An arginine flanked by a tryptophan and a row of hydrophobic side chains marks this largely helical site on a DNA alkylation repair protein from Streptococcus thermophilus. The binder is an 88-residue minibinder that meets it mainly with beta strands. All structures and binding outcomes here come from prediction, not experiment.

Target: MEECWQHPYREFQYIAMGYLDKKKKEFRPEDFSKLKELAQTKSWWDSIDQLDRIIGEITFYYPETKDFVRQWSLDEDFWLRRIAIDHQLIRKELTDTDLLAEVICNNFGQTEFFINKAIGWSLRNYSKVNPDWVRDLLITMLVKWHLLVLGKQESICRI

Starting binder: DEFEEKLDEVLDLLESRGLIVNMFVDDREEKDTDAFILGFDKKGGFFALHINFKEDEDGKERKYSASMIEFPEEFEELFKEIKKIVNS

Predicted structure:
Amino acid sequence: MEECWQHPYREFQYIAMGYLDKKKKEFRPEDFSKLKELAQTKSWWDSIDQLDRIIGEITFYYPETKDFVRQWSLDEDFWLRRIAIDHQLIRKELTDTDLLAEVICNNFGQTEFFINKAIGWSLRNYSKVNPDWVRDLLITMLVKWHLLVLGKQESICRI
Amino acid sequence: DEFEEKLDEVLDLLESRGLIVNMFVDDREEKDTDAFILGFDKKGGFFALHINFKEDEDGKERKYSASMIEFPEEFEELFKEIKKIVNS
Repeated sequence: MEECWQHPYREFQYIAMGYLDKKKKEFRPEDFSKLKELAQTKSWWDSIDQLDRIIGEITFYYPETKDFVRQWSLDEDFWLRRIAIDHQLIRKELTDTDLLAEVICNNFGQTEFFINKAIGWSLRNYSKVNPDWVRDLLITMLVKWHLLVLGKQESICRI
Repeated sequence: DEFEEKLDEVLDLLESRGLIVNMFVDDREEKDTDAFILGFDKKGGFFALHINFKEDEDGKERKYSASMIEFPEEFEELFKEIKKIVNS
């Protein structure tokens, strides 16, 4: 499995992704370091989607692992930040909205194209469940972003 | 494509007005795409809008819509211009 992931040929990566998706519920909190490594291996766009789902499964059943996701939302590697933003994409009503707001807020105002797409995906998906929540989040972040640009705040998500 | 071209035209309009903008796009489904556009001017006015494109399953009808999430009175004429681009 890991050998396929490290292979440069795309067809081996697709086989590995299919295996990871079928086994996603077997992953445990201790697998986070290996999953981080996989995400940071010159990853293709598609492999990140499967890693999103695996991280989403782990954090759903093992809430103590949310701290790893918070750390990933602040990582220099935008692929880890992308996973943190989108690990709840398929949760619908089961979305932890406090965590979603936190990881989006940590990346709001970023110019990285893939990060802004990841935010768009999560906002669109959750707006199908609670559009008022999404509107309120966007307004809140817009106001904070405006204050930051005017030099009235040091960061959007300062606590 | 046509959504991307309309979106670029909207962004060009916003930039020509000196607005600072950020955009979040969901284009995973080519026939059903969204953009959330947030922005402000340096004088303190801010806005948020949602642009959607949807094509029916047969590809026979395309629908574009723009709606205000937050759009103060000072941006009403700008929103009318945006709707013209989107609905053109």

Substitutions are always in the binder, and each round is compared with the working design, initially this starting sequence.

The first round changes F to Y at position 36, F to K at 40 and E to A at 70. F36 and F40, on strand 2, lie against the target's L123, R124 and L138 and its W145, H146 and V149 respectively; E70 touches its I139. Predicted binding is weaker. A70 keeps I139, but Y36 loses R124 and K40 loses H146, so poorer coverage by strand 2 may be responsible.

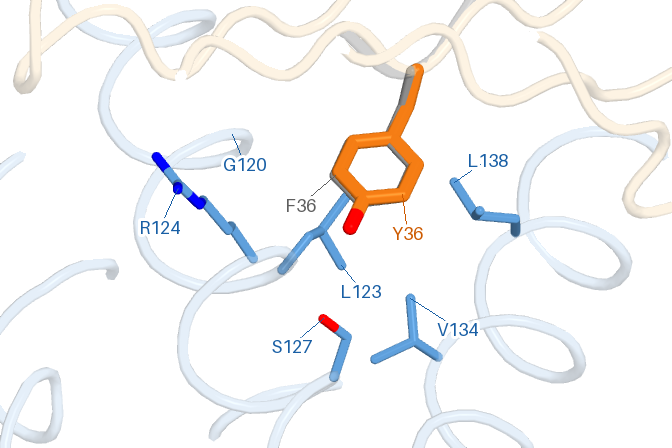
F to Y at 36 near L123, R124 and L138, with the old side chain gray, the new one orange and target residues blue. Dashes in these pictures mark polar contacts in a single prediction; the text follows the consensus of the predictions, so the two can differ.

Next come M to F at position 23 and A to L at 48, strand residues that only graze the target's N116 and L142. Predicted binding is much weaker, and the binder cannot be placed reliably. The extra bulk might disturb its own sheet, though the contacts offer no explanation.

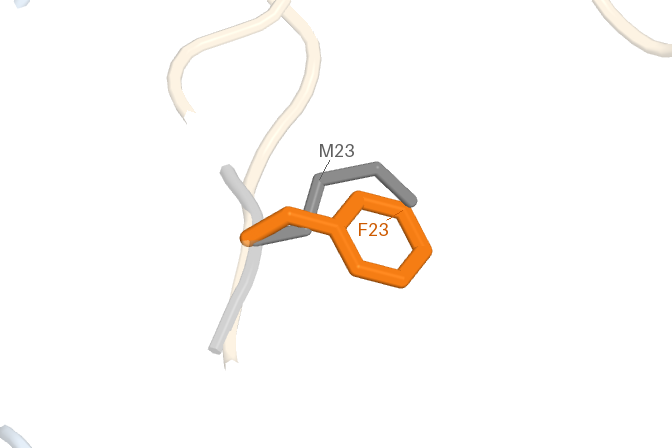
M to F at 23, overlaid on the earlier pose, with no target residue near enough to draw.

Round three pairs D to K at position 26 with F to L at 40. D26, on strand 1, touches the target's W121 and forms a salt bridge with its R124, while F40 covers the W145 patch. Binding is predicted to be far weaker, with no dependable pose. Lysine could repel R124, and leucine offers W145 less surface.

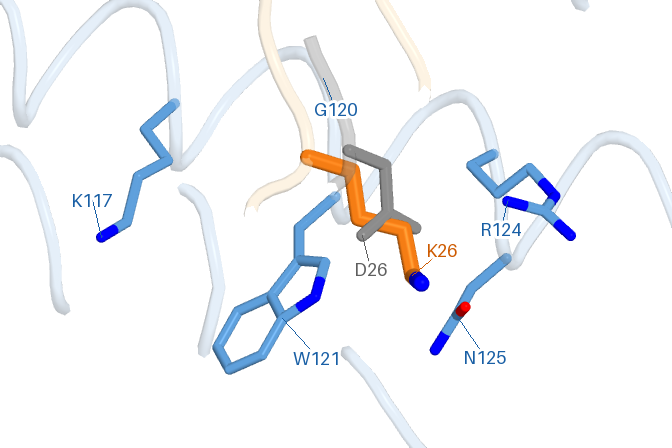
D to K at 26 near the target's K117, W121 and R124.

Round four tries D to K at position 8, on helix 1 with no stable target contact, and D to E at 32, another salt-bridge partner of R124. The prediction is weaker binding. E32 keeps the bridge, but the binder's R28 trades its hydrogen bond to the target's N125 for a place near D49 and the like-charged R82. The longer acid may unsettle that loop.

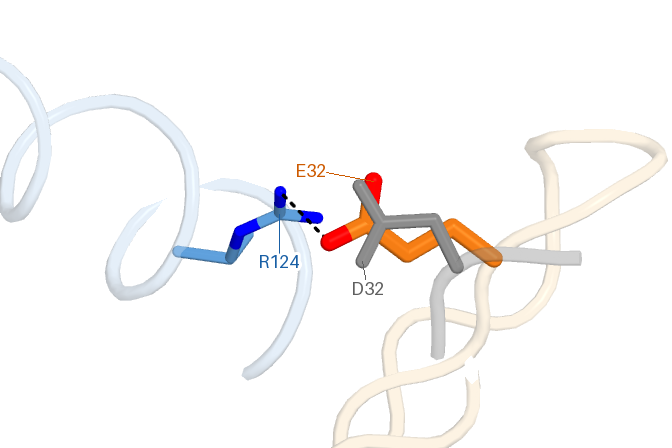
D to E at 32 beside the target's R124.

The fifth round changes I to F at position 20, R to V at 28 and F to P at 46. On the target, I20 touches W145, R28 meets W121 and N125, and F46 rests on L142 and V143. Predicted binding weakens. F20 adds V149 and P46 swaps V143 for H146, while V28 loses hold and the binder's N22 drops its hydrogen bond to N116. Proline, lacking a backbone NH, may also strain strand 3.

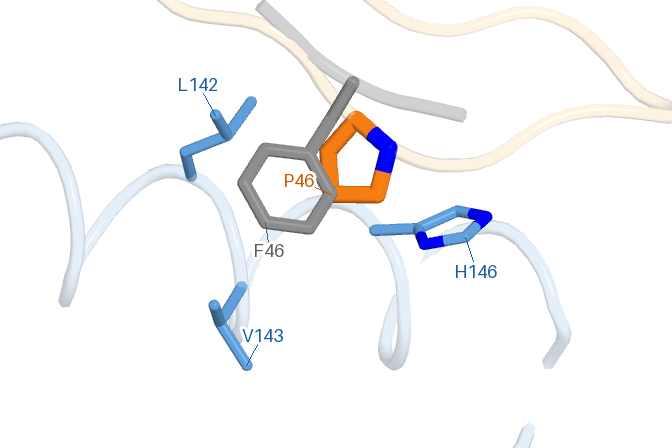
F to P at 46 near the target's L142, V143 and H146.

In round six, R to W at position 28 and D to Y at 32 replace the partners of the target's N125 and R124. Much weaker binding is predicted, and the pose is uncertain. Two bulky rings probably cannot supply the polar interactions this end of the site offers.

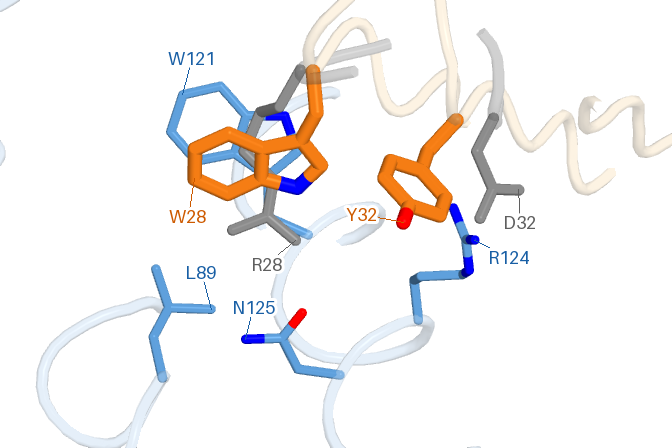
R to W at 28 and D to Y at 32, overlaid on the earlier pose near W121, R124 and N125.

Round seven makes D to S at position 26 and F to L at 36. Both old residues touch the target's R124, and F36 also covers L123 and L138. Predicted binding is far weaker, without a trustworthy pose. Losing a charge and a broad ring together likely loosens the grip around the arginine.

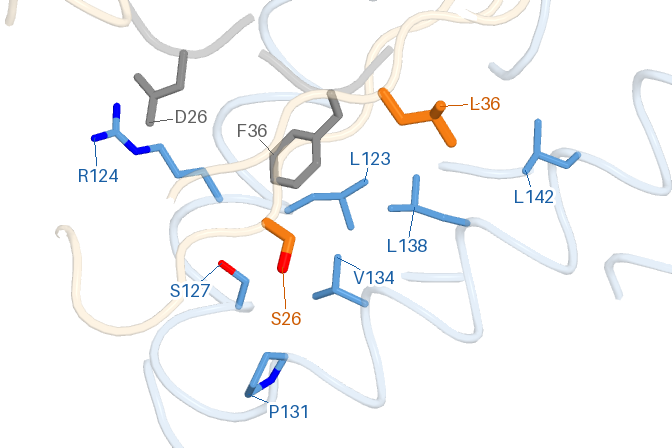
F to L at 36 and D to S at 26, with the target's L123, R124 and L138.

Strand 1 then receives N to A at position 22 and F to H at 24. N22 hydrogen-bonds to the target's N116 and touches W145; F24 nestles among F108, N116 and I119. Binding is expected to be much weaker, and no reliable arrangement emerges. Alanine's side chain cannot hydrogen-bond, and histidine may be too polar for its surroundings.

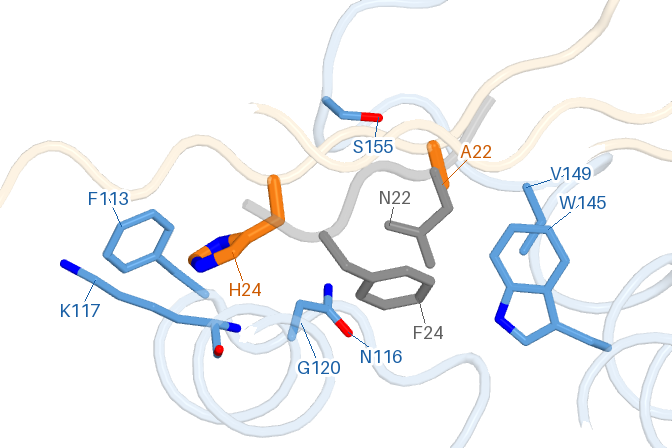
F to H at 24 and N to A at 22, with the target's F113, N116 and W145.

Round nine combines I to Q at position 20, which touches the target's W145, with R to K at 28, which meets W121 and N125. Predicted binding is weaker and the placement doubtful. Glutamine is less hydrophobic, and lysine lacks arginine's flat end for lying against tryptophan; either could matter.

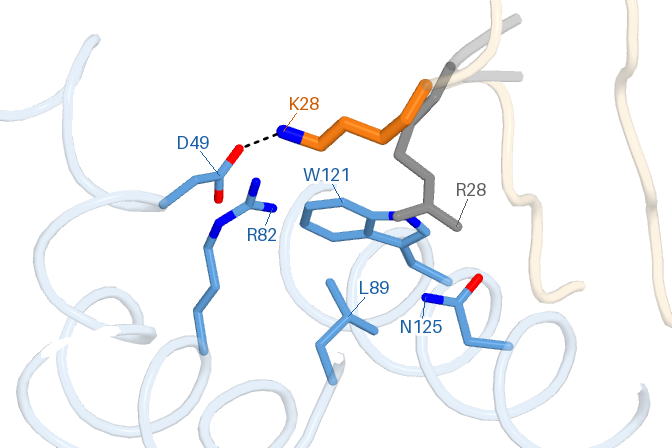
R to K at 28 near the target's W121 and N125.

Round ten brings N to Q at position 22, the partner of the target's N116 and W145, and S to F at 67, on strand 4 with no lasting target contact. Predicted binding is stronger, and this becomes the working design. Q22 keeps both partners and hydrogen-bonds to the backbone of the target's G109 and Q110. Its longer reach is a plausible cause, although F67, still without steady contact, may help indirectly.

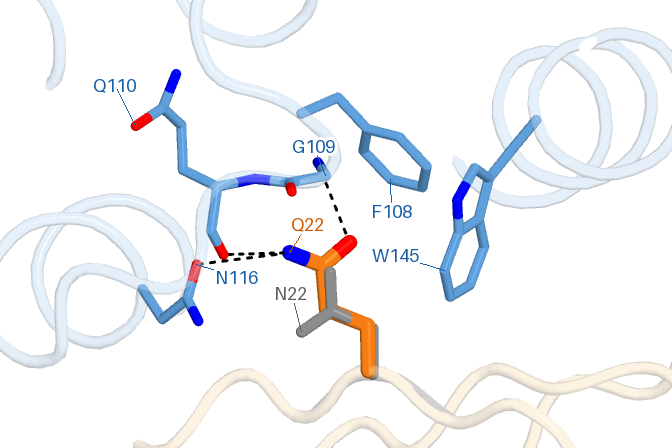
N to Q at 22 among the target's G109, Q110, N116 and W145.

The eleventh round changes D to N at position 26, D to Y at 32 and F to N at 36, all neighbors of the target's R124. The prediction is far weaker binding, with no settled pose. This likely reflects removing acids from the arginine and hydrophobic cover from L123 and L138.

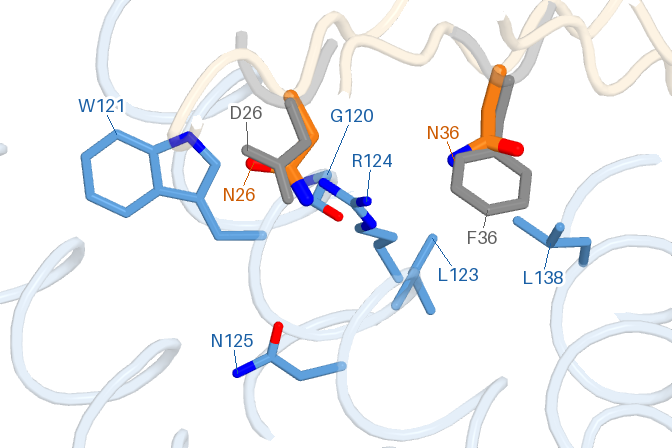
F to N at 36 and D to N at 26, overlaid on the earlier pose near L123, R124 and L138.

Round twelve tests R to H at position 28, D to S at 41 and E to Y at 70. On the target, R28 meets W121 and N125, D41 brushes H146, and E70 touches I139. Predicted binding is essentially unchanged, so the working design stands. S41 stays marginal and Y70 loses contact. H28 both touches and hydrogen-bonds to W121, perhaps compensating for losing N125.

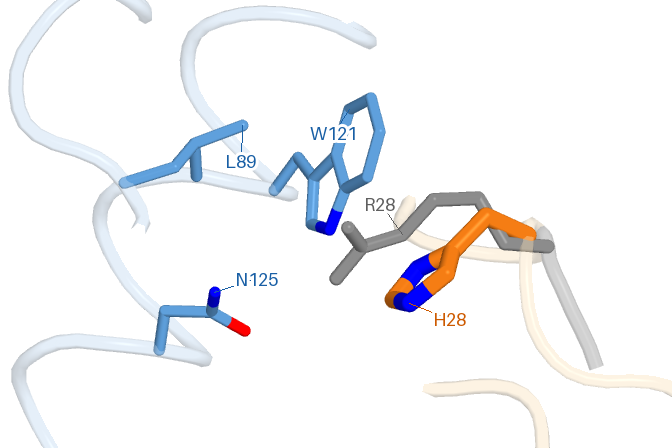
R to H at 28 near the target's L89, W121 and N125.

Round thirteen makes I to W at position 20, beside the target's W145, and V to M at 25, which skims K117, W121 and their neighbors. Binding is predicted to be weaker. M25 gains nothing, W20 moves from W145 to V149, and the binder's Q22 loses its hydrogen bond to G109. The large ring may displace strand 1.

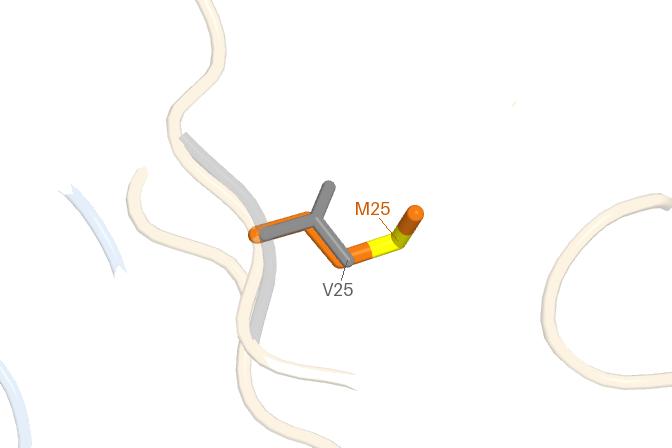
V to M at 25, with no target residue within drawing range.

Round fourteen changes F to R at position 40, I to A at 69 and E to R at 70. F40 covers the W145 patch, I69 touches the target's R135 and I139, and E70 touches I139. Stronger binding is predicted, and all three are carried forward. R40 keeps W145 and V149, A69 keeps only I139, R70 has no stable contact, and Q22 loses some hydrogen bonds. The gain may come from elsewhere: the binder's E29 and D32 form new salt bridges with the target's R124 and K128.

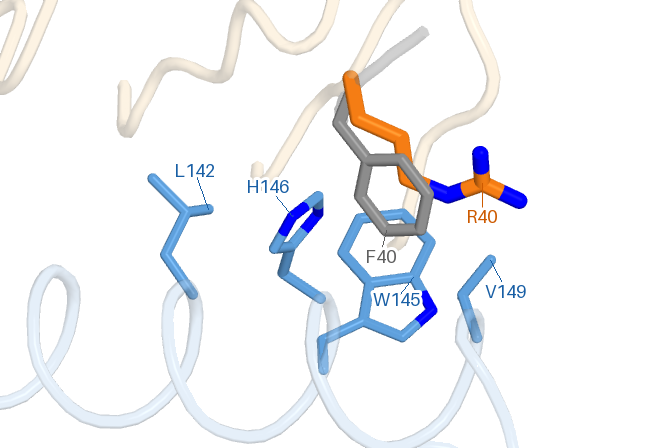
F to R at 40 near the target's W145, H146 and V149.

Then come R to K at position 40, A to G at 48 and A to M at 69, which touch the target's W145 and V149, L138, and I139 respectively. Predicted binding is weaker. K40 adds a hydrogen bond to W145's backbone, but G48 and M69 lose their partners, and the E29 salt bridge disappears. Glycine's flexibility may also soften strand 3.

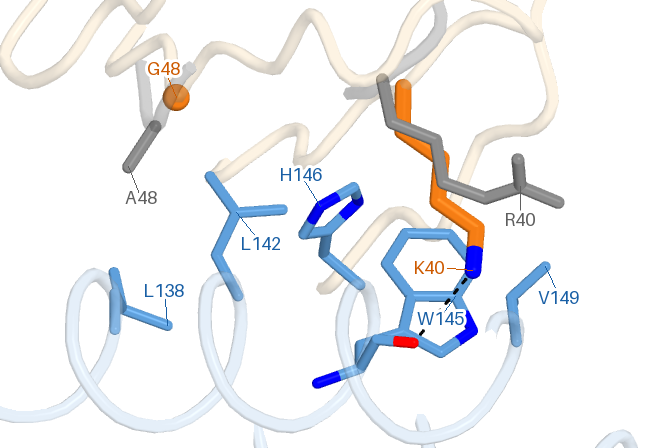
R to K at 40 and A to G at 48, with the target's L138, L142 and W145.

Round sixteen pairs R to F at position 40, against the target's W145 and V149, with F to L at 46, against L142. Predicted binding is much stronger, making this the working design. F40 and L46 both reach H146, and the binder's F24 and F67 gain L138, although D26 loses its salt bridge. Closer hydrophobic packing probably explains it, but the restored ring cannot take sole credit, since round fourteen improved while removing it.

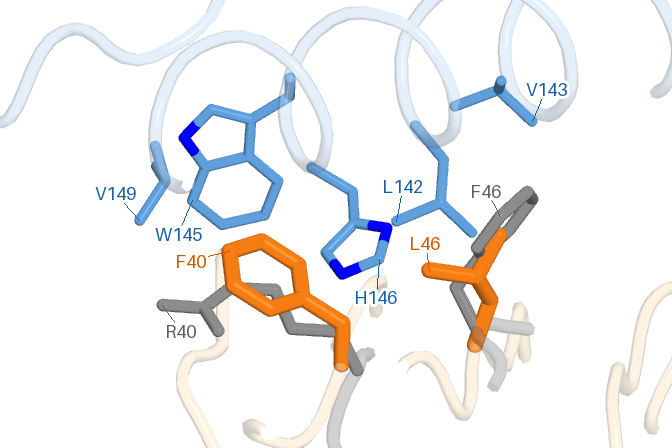
R to F at 40 and F to L at 46, with the target's L142, W145 and H146.

Round seventeen changes F to Y at position 24, F to N at 40 and F to W at 67. On the target, F24 covers F108, N116, I119 and L138, F40 the W145 patch, and F67 R135, L138 and I139. The prediction is weaker binding. Y24 hydrogen-bonds to G109's backbone, but it and W67 both leave L138, and N40 keeps only W145. The lost packing apparently outweighs the new bond.

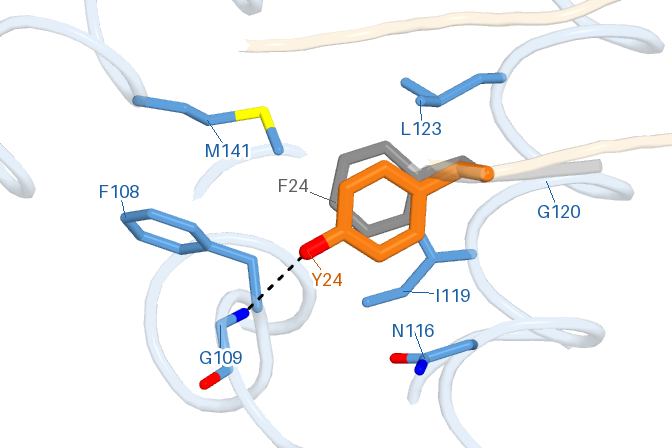
F to Y at 24 among the target's F108, G109, N116 and I119.

The best design is that of round sixteen, with a confidently modelled interface and much stronger predicted binding than the start. It differs by Q22, L46, F67, A69 and R70.

Final binder: DEFEEKLDEVLDLLESRGLIVQMFVDDREEKDTDAFILGFDKKGGLFALHINFKEDEDGKERKYSAFMARFPEEFEELFKEIKKIVNS

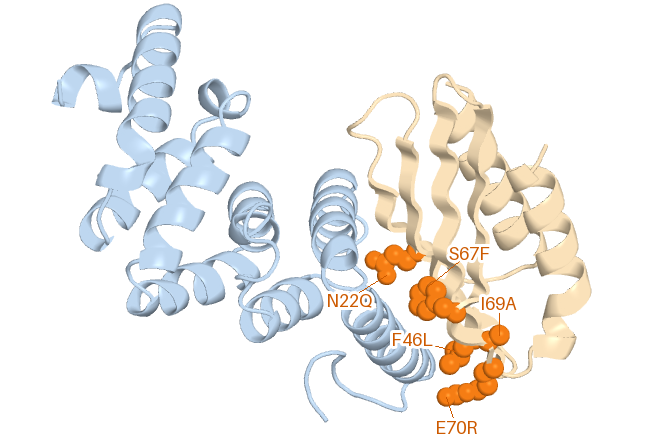
The final complex, with the target pale blue, the binder pale orange and side chains that differ from the start as orange spheres.

The predictions favor a sheet that covers the target's hydrophobic stretch with phenylalanines: binder position 24 over F108 and I119, 36 over L123, and 67 over I139, all converging with the binder's L38 on L138. At the W145 end, they favor isoleucine at 20, phenylalanine at 40 (though arginine is tolerated), leucine at 46, and glutamine at 22 reaching the target's G109 backbone. Around the target's R124 they favor aspartates at 26, 32 and 34, with arginine or histidine at 28 against W121.

They disfavor removing those acids, making 24 or 36 smaller or more polar, adding bulk at 20, 23 or 48, and putting proline or glycine into strand 3. Because substitutions always came in groups, each single-position preference remains an inference.